Nanobody substitutions against pathogenesis-related protein 1

The site on pathogenesis-related protein 1 from Brassicales posed a problem of mixed chemistry. Much of it was loop, offering backbone groups and small polar side chains, with acidic residues and some hydrophobic surface nearby. A binder had to replace the hydrogen bonds of the water it displaced while also fitting the nonpolar patches. All structures and binding outcomes here were predictions from modelled complexes, with nothing measured.

Target sequence: MFHKVAIETLVLLLLINYLTQIDVSSAQYSQYPQSHEYPDSYLRPHNAARAAVKVKPLRWDFGIATVAQDYANHLASGPCSLEHSSGPYGENLAFGSGDMSAAQAVAMWVHEKSYYDFYSNSCHGPACGHYTQVVWRGSARLGCGKAKCNNGASIVVCNYDPAGNYIGARPY

Starting nanobody (VHH): QVQLQESGGGLVQPGGSLRLSCAASGDVDSISMMGWYRQSPGKQRELVATIKSSGKTFHVYSVKGRFTISRENAKNAWYLQMNSLKPEDTGVYYCHARLRNNLRSWGQGTQVTVSS

Here is the predicted structure of the unmutated complex.
Amino acid sequence: MFHKVAIETLVLLLLINYLTQIDVSSAQYSQYPQSHEYPDSYLRPHNAARAAVKVKPLRWDFGIATVAQDYANHLASGPCSLEHSSGPYGENLAFGSGDMSAAQAVAMWVHEKSYYDFYSNSCHGPACGHYTQVVWRGSARLGCGKAKCNNGASIVVCNYDPAGNYIGARPY
Amino acid sequence: QVQLQESGGGLVQPGGSLRLSCAASGDVDSISMMGWYRQSPGKQRELVATIKSSGKTFHVYSVKGRFTISRENAKNAWYLQMNSLKPEDTGVYYCHARLRNNLRSWGQGTQVTVSS
């Protein structure tokens, strides 16, 4: 009898806490900027591009994502520019007016495929280094973050471990 | 393209000092950041310090206060001054360039051995 009552009371208290946290979380979520994206919003377009060239998919790493998010916040609080971090990871940056989505940022990087010549391992356009990092065979882990700058622009940071884009090596 | 060559490694006793040099050639103006990495026996290559073209530096906690990365503005050379060396600092040290076009380059490495 006492164990039954204690369990029901605990379950009710957990339900009350859950419901109140859900309600508070929903209200807090609606008040926060939509600067956070779910891991799949970054992973799916990365892994689609990697699958197209028969490269193993990336896996999300929350530690790397924390680093990327902290750096995105740093850029957004300052010049809101495409300055690479000092960290050890491979790194892609994206800047867009307004609320740029994770998928839009990755699409901008993958678009550089149109300039990349696989046979010569060379770039025939302004840059290919964002695309080659996306599909870099040796990279295994991904973490990304997004922040909104004071001018309303969005900045996206993705970090890759191991880093890619080594001169003389092929992405795939 | 950018080519990097390290020098200044060697055998040193604990508490001693070494100065590593990294000479860069080729399209040096494309370098946005230079770094030093090290690979200890049986471990993966790890970051030690970086210096951006702006002059901003970063040092990992384990070397902060003992190692200093710097650039000689009149030359295409970067340095790692290593003081108060410990046996755990033993490894192959590589300079590493990040270029403005998001490409990366390694040097060939220089051995540092700290032992009595």
């Amino acid at each position: 009898m006492f164990h039954k009552v204690a369990i029901e009371t605990l379950v009710l208290l957990l339900l009350i806490n859950y419901l109140t946290q859900i309600d508070v979380s929903s209200a807090q979520y609606s008040q926060y900027p939509q600067s956070h994206e779910y891991p799949d919003s970054y992973l799916r377009p990365h892994n689609a591009a990697r699958a197209a060239v028969k490269v193993k998919p990336l896996r999300w790493d929350f530690g790397i994502a924390t680093v990327a998010q902290d750096y995105a916040n740093h850029l957004a609080s300052g010049p809101c520019s495409l300055e690479h971090s000092s960290g050890p990871y491979g790194e892609n940056l994206a800047f867009g007016s307004g609320d740029m989505s994770a998928a839009q940022a990755v699409a901008m990087w993958v678009h550089e495929k149109s300039y990349y010549d696989f046979y010569s391992n060379s770039c025939h356009g302004p840059a290919c280094g964002h695309y080659t990092q996306v599909v870099w065979r040796g990279s295994a882990r991904l973490g990304c973050g997004k922040a909104k700058c004071n001018n309303g622009a969005s900045i996206v940071v993705c970090n890759y471990d191991p880093a890619g884009n080594y001169i003389g090596a092929r992405p795939y | 393209q950018v080519q990097l060559q390290e020098s200044g490694g060697g055998l040193v006793q604990p508490g001693g000092s070494l100065r590593l040099s990294c000479a860069a050639s080729g399209d040096v103006d494309s370098i946005s950041m230079m770094g030093w990495y090290r690979q200890s026996p049986g471990k993966q290559r790890e970051l030690v310090a970086t210096i951006k073209s702006s002059g901003k530096t970063f040092h990992v906690y384990s070397v902060k206060g003992r190692f200093t990365i710097s650039r000689e503005n009149a030359k295409n050379a970067w340095y790692l001054q290593m003081n108060s060396l410990k046996p755990e600092d033993t490894g192959v040290y590589y300079c590493h360039a990040r270029l403005r076009n998001n490409l990366r380059s390694w040097g060939q490495g220089t051995q540092v051995t700290v032992s009595s």

Residues were numbered sequentially along each chain, without an antibody numbering scheme. In the starting model, the binder's CDR1 and CDR2 met the target's E83–S86 loop. CDR3 reached target H84, the Y89–N92 stretch, G129 in a helix and the A163–I167 loop. Each variant was made from, and compared with, the best design at that point, called the parent.

1. K52T replaced a CDR2 lysine that formed a salt bridge with target E83 and a hydrogen bond to the backbone of target H84. Predicted binding deteriorated sharply versus the parent, which was kept. The variant could not be placed reliably on the target. Threonine is short and uncharged, so it presumably could not supply either interaction.

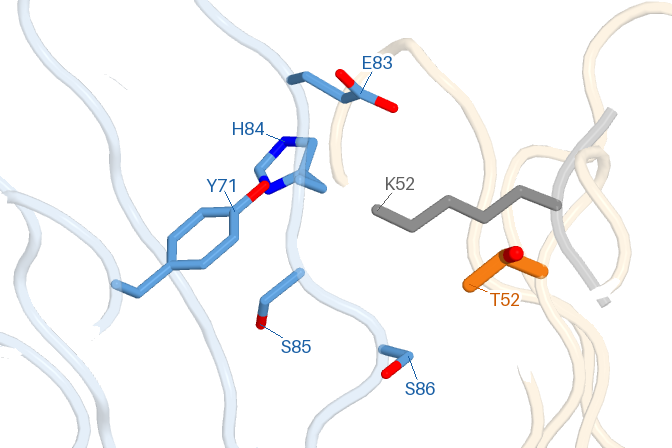
Binder K52T near target E83, H84 and S86, with the old side chain gray, the new one orange and target residues blue. Each close-up shows one of several predicted models, with close polar atoms joined by dashes; the text follows the consensus of the predictions, so the two can differ.

2. K52L put leucine in place of the same lysine, the partner of target E83 and H84. The variant was predicted to bind far worse and was dropped. Again no dependable complex emerged. Leucine resembles the hydrocarbon stem of lysine but lacks its ammonium group, suggesting that the charged tip mattered.

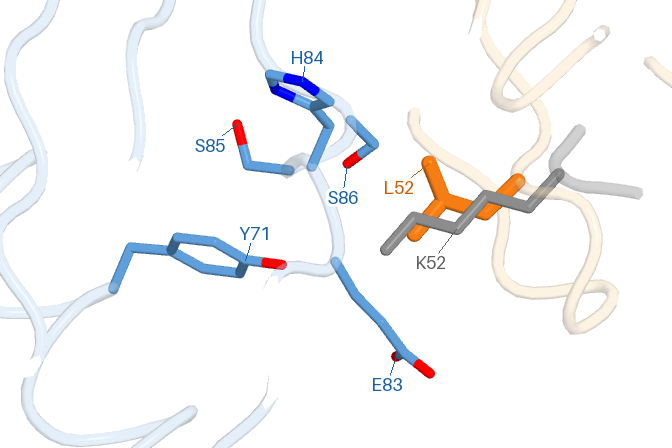
Binder K52L with target E83, H84 and neighboring residues.

3. N102G removed a CDR3 side chain that hydrogen-bonded to target N92 and the backbones of E91 and G129, and also lay against G129. The residue's own backbone bonded to target N165. The expected effect on affinity was strongly detrimental, and N102 stayed. The binding geometry became uncertain. An asparagine amide can both donate and accept hydrogen bonds, and losing it, perhaps along with some loop rigidity, probably unseated CDR3.

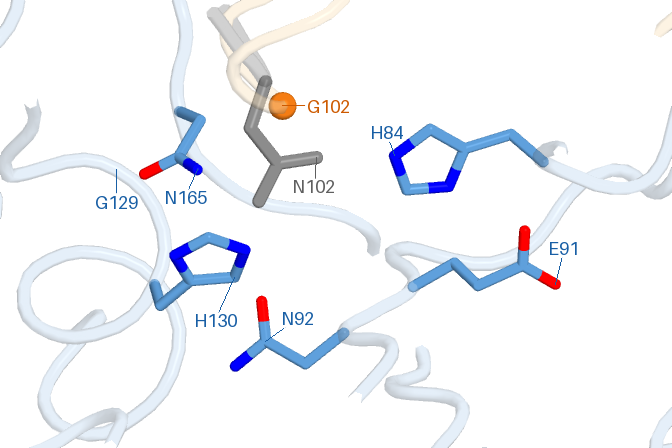
Binder N102G with target E91, N92, G129 and N165.

4. H96F changed a residue at the base of CDR3 that only grazed target Y166. Modelled binding fell far below that of the parent, so H96 was retained. There was no trustworthy arrangement of the complex to inspect. So faint an original contact did not explain the loss, although histidine might have helped support the loop's shape.

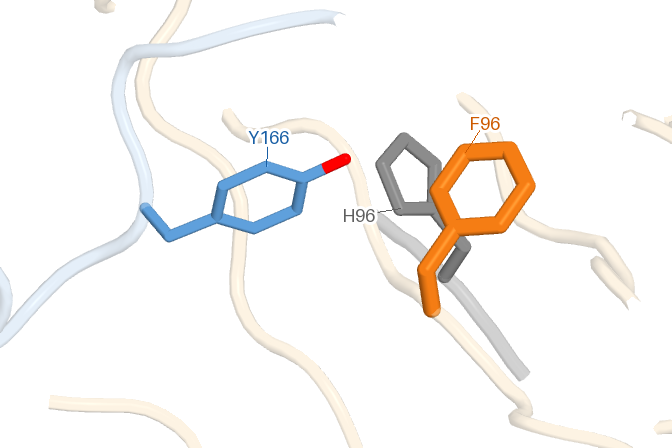
Binder H96F beside target Y166.

5. K56Q changed a CDR2 lysine that had no persistent contact with the target. The variant was predicted to bind about equally well and was not carried forward. Q56 brushed target E83, and binder K52 gained close contact with that same glutamate. The charge at position 56 appeared dispensable, probably because it had no steady partner.

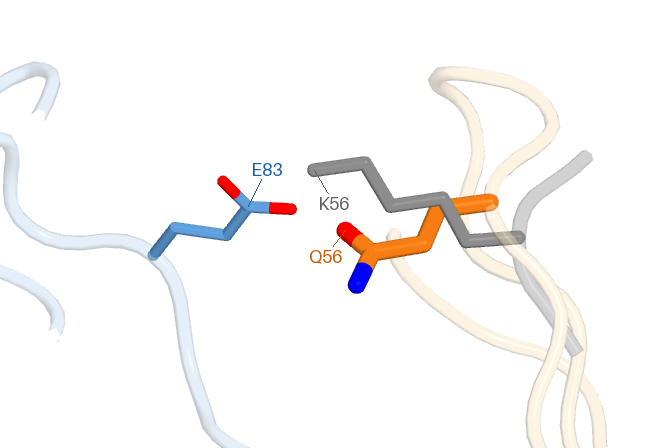
Binder K56Q beside target E83.

6. F58T replaced a CDR2 phenylalanine that rested against target S86. The computed effect on affinity was beneficial, and this variant became the parent. T58 made only marginal contact with S86, while binder R98 exchanged its hydrogen bond to target H84 for one to the S85 backbone. A small polar side chain may have suited this serine-rich loop better than a bulky ring, letting it settle differently against the binder.

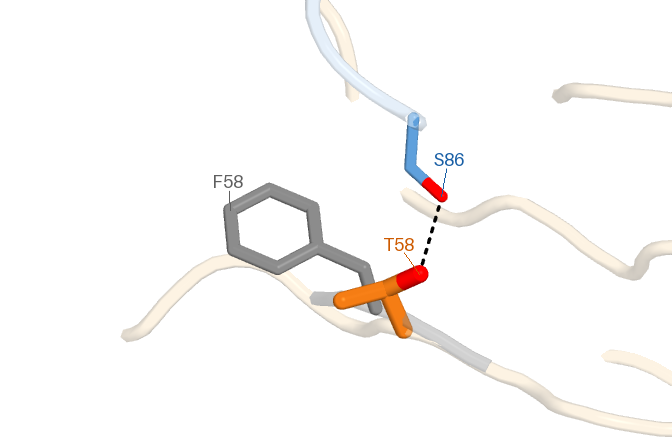
Binder F58T beside target S86.

7. R104G removed a CDR3 side chain that hydrogen-bonded to the backbone of target Y89 and lay along A163 and Y166. The main chain at this position paired with the backbones of target N165 and I167. Predicted binding deteriorated greatly, and the parent stood. The models gave no convincing bound arrangement. Glycine could in principle keep the backbone pairing, but it gave up all the side-chain contacts and probably made the segment more flexible.

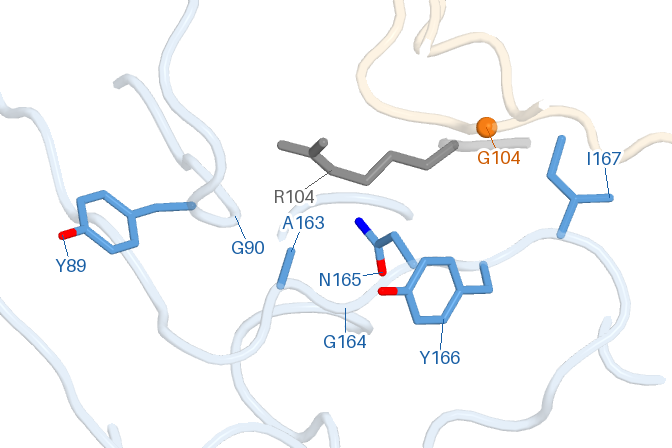
Binder R104G with target Y89, A163, N165, Y166 and I167.

8. K52Y introduced tyrosine where the CDR2 lysine lay against target E83, paired with its charge and bonded to the H84 backbone. The variant was expected to bind much worse and was set aside. Its position on the target could not be established. Even a long side chain with a hydrogen-bond donor was insufficient. Together with threonine and leucine, this pointed to a need for positive charge on a flexible stem.

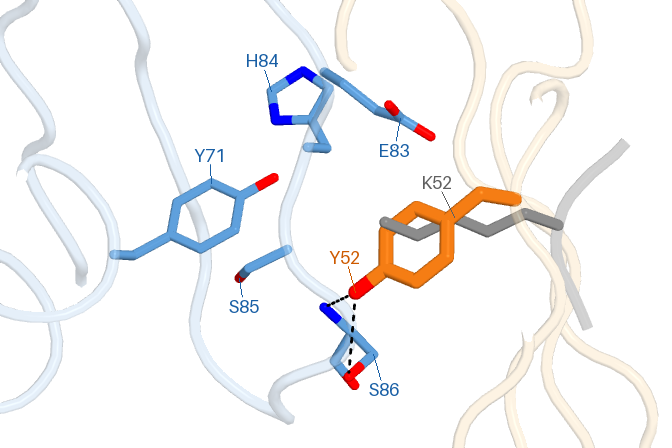
Binder K52Y with target E83, H84 and neighboring residues.

9. L103F enlarged a CDR3 leucine that contacted target N165 and I167. The predicted effect on affinity was favorable, and the parent now carried F58T/L103F. F103 stayed against N165 and reached G129 and T132 in the target helix, while binder L99 took up contact with I167. Binder R98 lost its hydrogen bond to the S85 backbone and a salt bridge with target E91. The broad ring probably covered the surface between helix and loop well enough to outweigh those losses.

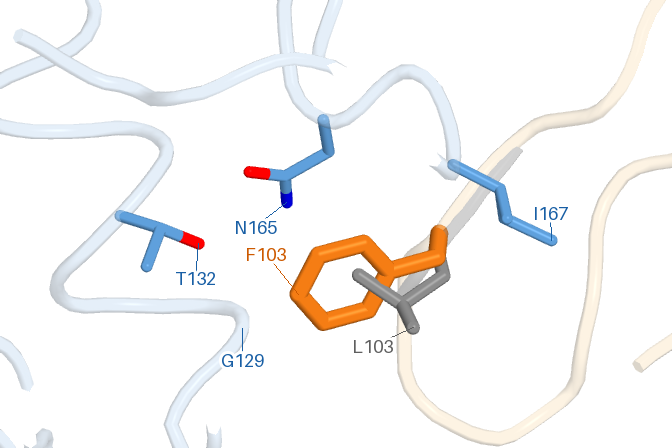
Binder L103F with target G129, T132, N165 and I167.

10. R104I placed a branched hydrocarbon where arginine touched target Y89, A163 and Y166 and paired through its backbone with N165 and I167. Computed binding dropped steeply versus the parent, and arginine was kept. I104 preserved the backbone pairing and the Y166 contact but lost the Y89 hydrogen bond and the A163 contact. Isoleucine seemed to replace only part of arginine's stem and none of its polar tip.

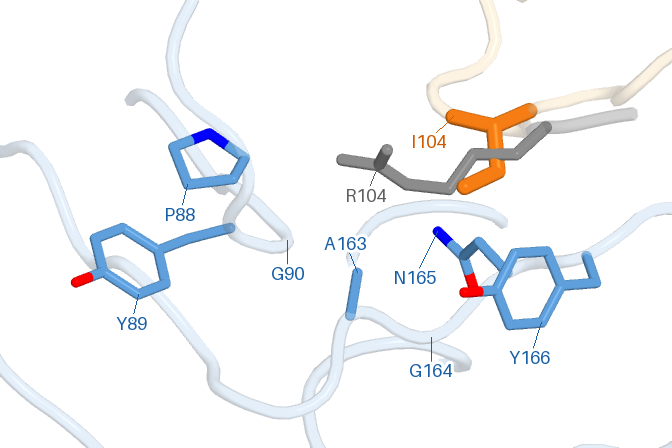
Binder R104I with target Y89, A163, N165 and Y166.

11. M33Q changed a CDR1 methionine that sat against target S86. The variant was predicted to bind about as well as the parent, which remained in place. Q33 hydrogen-bonded to the backbone of target S85, and binder R98 regained its own bond to that backbone. With a side chain of similar length, the new polar contacts probably just offset the lost packing and the cost of shedding water.

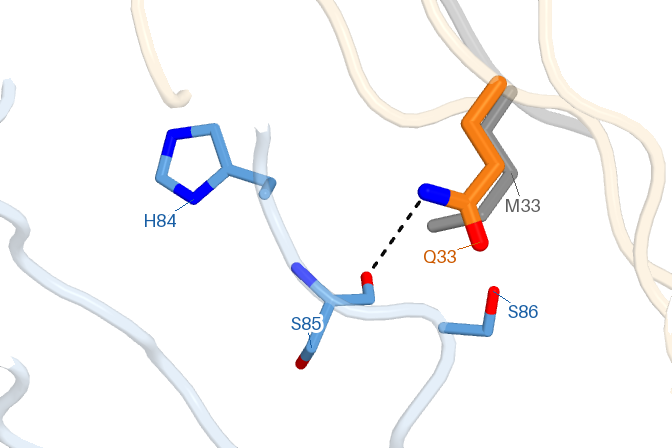
Binder M33Q with target H84, S85 and S86.

12. R104V substituted valine for the arginine that spanned target Y89 and the A163–I167 loop. The modelled effect on affinity was severely detrimental, and the substitution was discarded. V104 kept the backbone pairing and touched Y166, but reached neither Y89 nor A163. Elsewhere, binder M33 gained contact with target S85, and F103 with I167. As with isoleucine, the remaining contacts apparently could not make up for arginine's reach and hydrogen bonding.

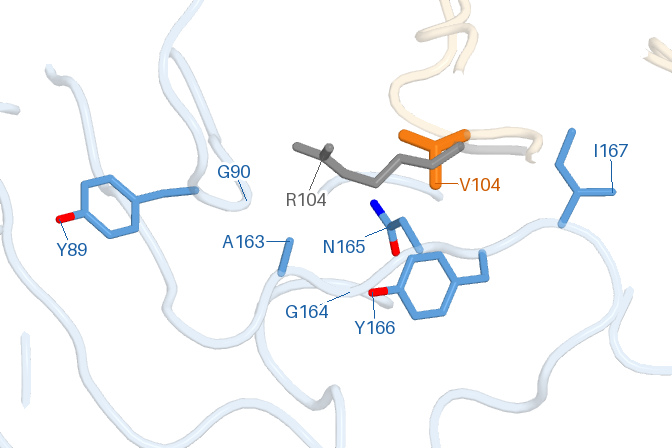
Binder R104V with target Y89, A163, N165, Y166 and I167.

13. M33S shortened the CDR1 side chain that met target S86. Predicted binding weakened versus the parent, so methionine stayed. S33 made no lasting contact with the target. Since glutamine had been tolerated, the likely problem was length rather than polarity.

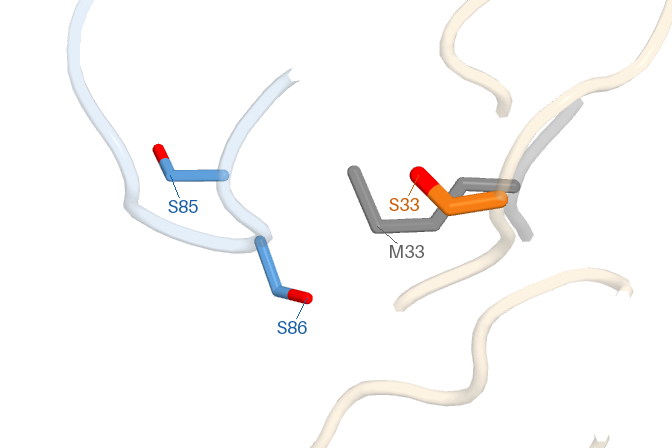
Binder M33S with target S85 and S86.

14. T50L changed a CDR2 threonine that touched target S86 and had hydrogen-bonded to it in the starting model. The variant was computed to bind far worse and was not kept. L50 still contacted S86, and binder F103 added a contact with target I167, so the contacts alone did not explain the drop. Leucine may have crowded the serine while offering its hydroxyl no partner.

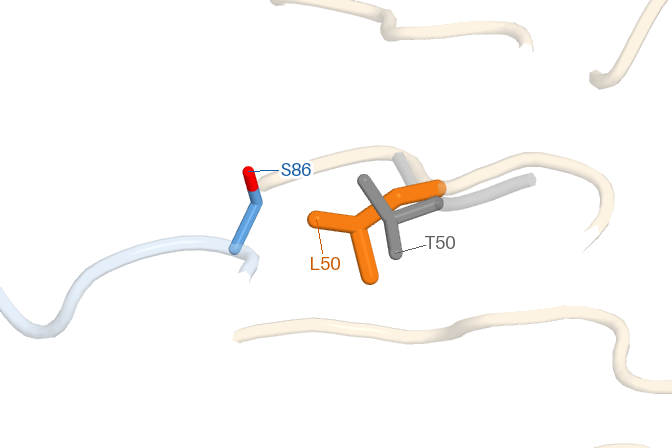
Binder T50L beside target S86.

15. F103Q put an amide in place of the CDR3 ring that covered target G129, T132 and N165. The expected effect on affinity was detrimental, and F103 was retained. Q103 lost those contacts and lay against target I167 instead. Neither glutamine nor the original leucine engaged the helix, which supported the idea that phenylalanine helped by spanning helix and loop.

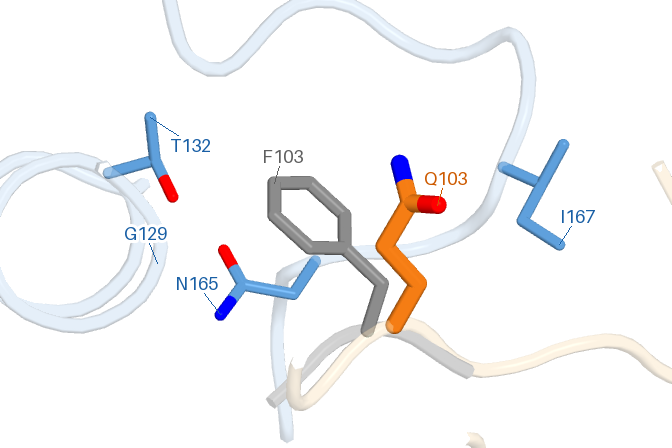
Binder F103Q with target G129, T132, N165 and I167.

16. R104E reversed the charge of the CDR3 residue that bonded to the target's Y89 backbone and contacted A163 and Y166. Modelled binding deteriorated heavily, leaving the parent unchanged. E104 retained only the backbone pairing with target N165 and I167. A carboxylate cannot donate a hydrogen bond to a backbone carbonyl, and nearby target E91 may have repelled it. All the replacements tried here lacked arginine's length and donor groups, the likeliest shared reason for their losses.

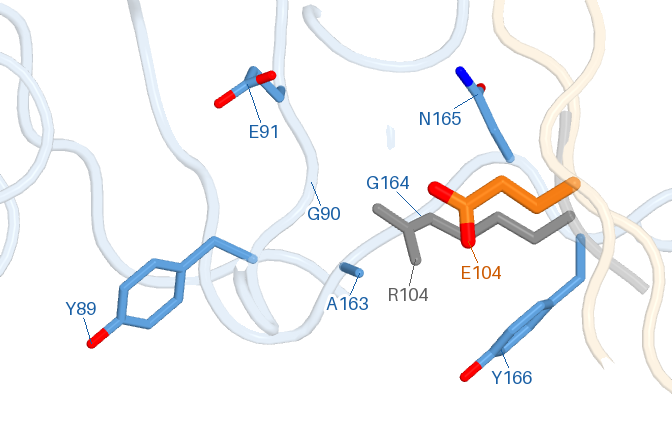
Binder R104E with target Y89, E91, A163, N165 and Y166.

17. L99Y replaced a CDR3 leucine that leaned on target I167. The variant was predicted to bind far better and became the parent. Y99 kept the I167 contact, binder R98 gained hydrogen bonds to the backbones of target S85 and G87, and framework Y37 came against target P88. Because the new contacts arose at other positions, tyrosine may have acted partly by shifting CDR3 and seating the binder more closely on the S85–P88 loop.

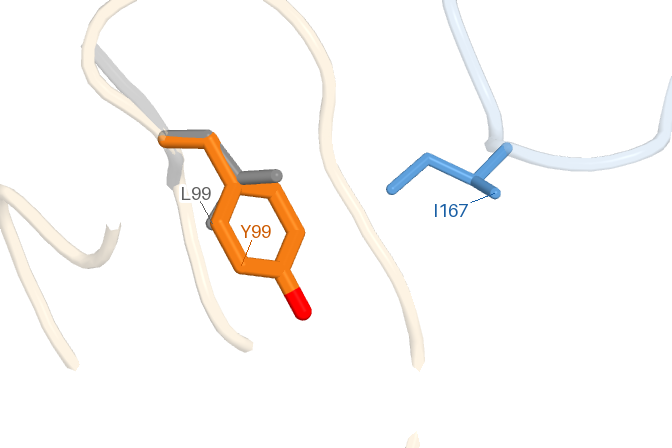
Binder L99Y beside target I167.

The best design overall was F58T/L99Y/L103F. It was predicted to bind far better than the starting nanobody, with a confidently modelled interface.

Final sequence: QVQLQESGGGLVQPGGSLRLSCAASGDVDSISMMGWYRQSPGKQRELVATIKSSGKTTHVYSVKGRFTISRENAKNAWYLQMNSLKPEDTGVYYCHARYRNNFRSWGQGTQVTVSS

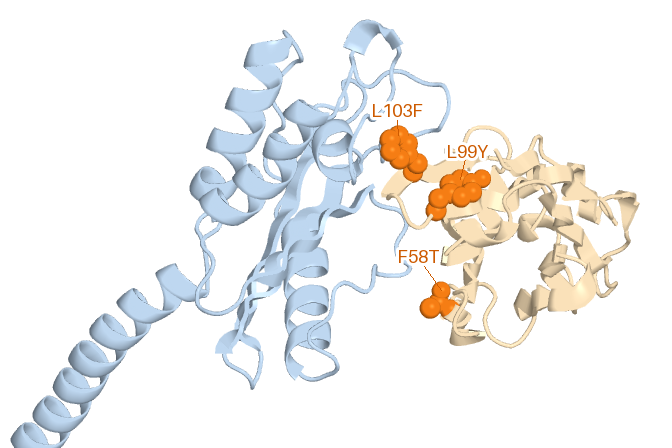
The whole final complex, with the target pale blue, the binder pale orange and the side chains at positions 58, 99 and 103 as orange spheres.

For this target, the predictions favored precisely placed polar side chains in the binder. These were lysine at 52 for target E83 and the H84 backbone, asparagine at 102 for target E91, N92 and G129, and arginine at 104 to reach the target's Y89 backbone while lying along A163 and Y166. Backbone pairing from position 104 to target N165 and I167 did not suffice without that side chain. Aromatic rings were preferred to leucine at two CDR3 positions, with Y99 against target I167 and F103 spanning G129, T132, N165 and I167.

Around target S86, the models favored small hydroxyl-bearing threonines at binder positions 50 and 58, and a longer side chain, methionine or glutamine, at 33. Position 56 accepted lysine or glutamine. Binder R98 and framework Y37, L47 and W106 also contacted the target in the final model, but were never varied. The predictions argued against neutral replacements for K52, glycine at 102, shorter or acidic residues at 104, leucine at 50, serine at 33 and glutamine at 103. They also disfavored phenylalanine at 96, even though the histidine there made little contact with the target.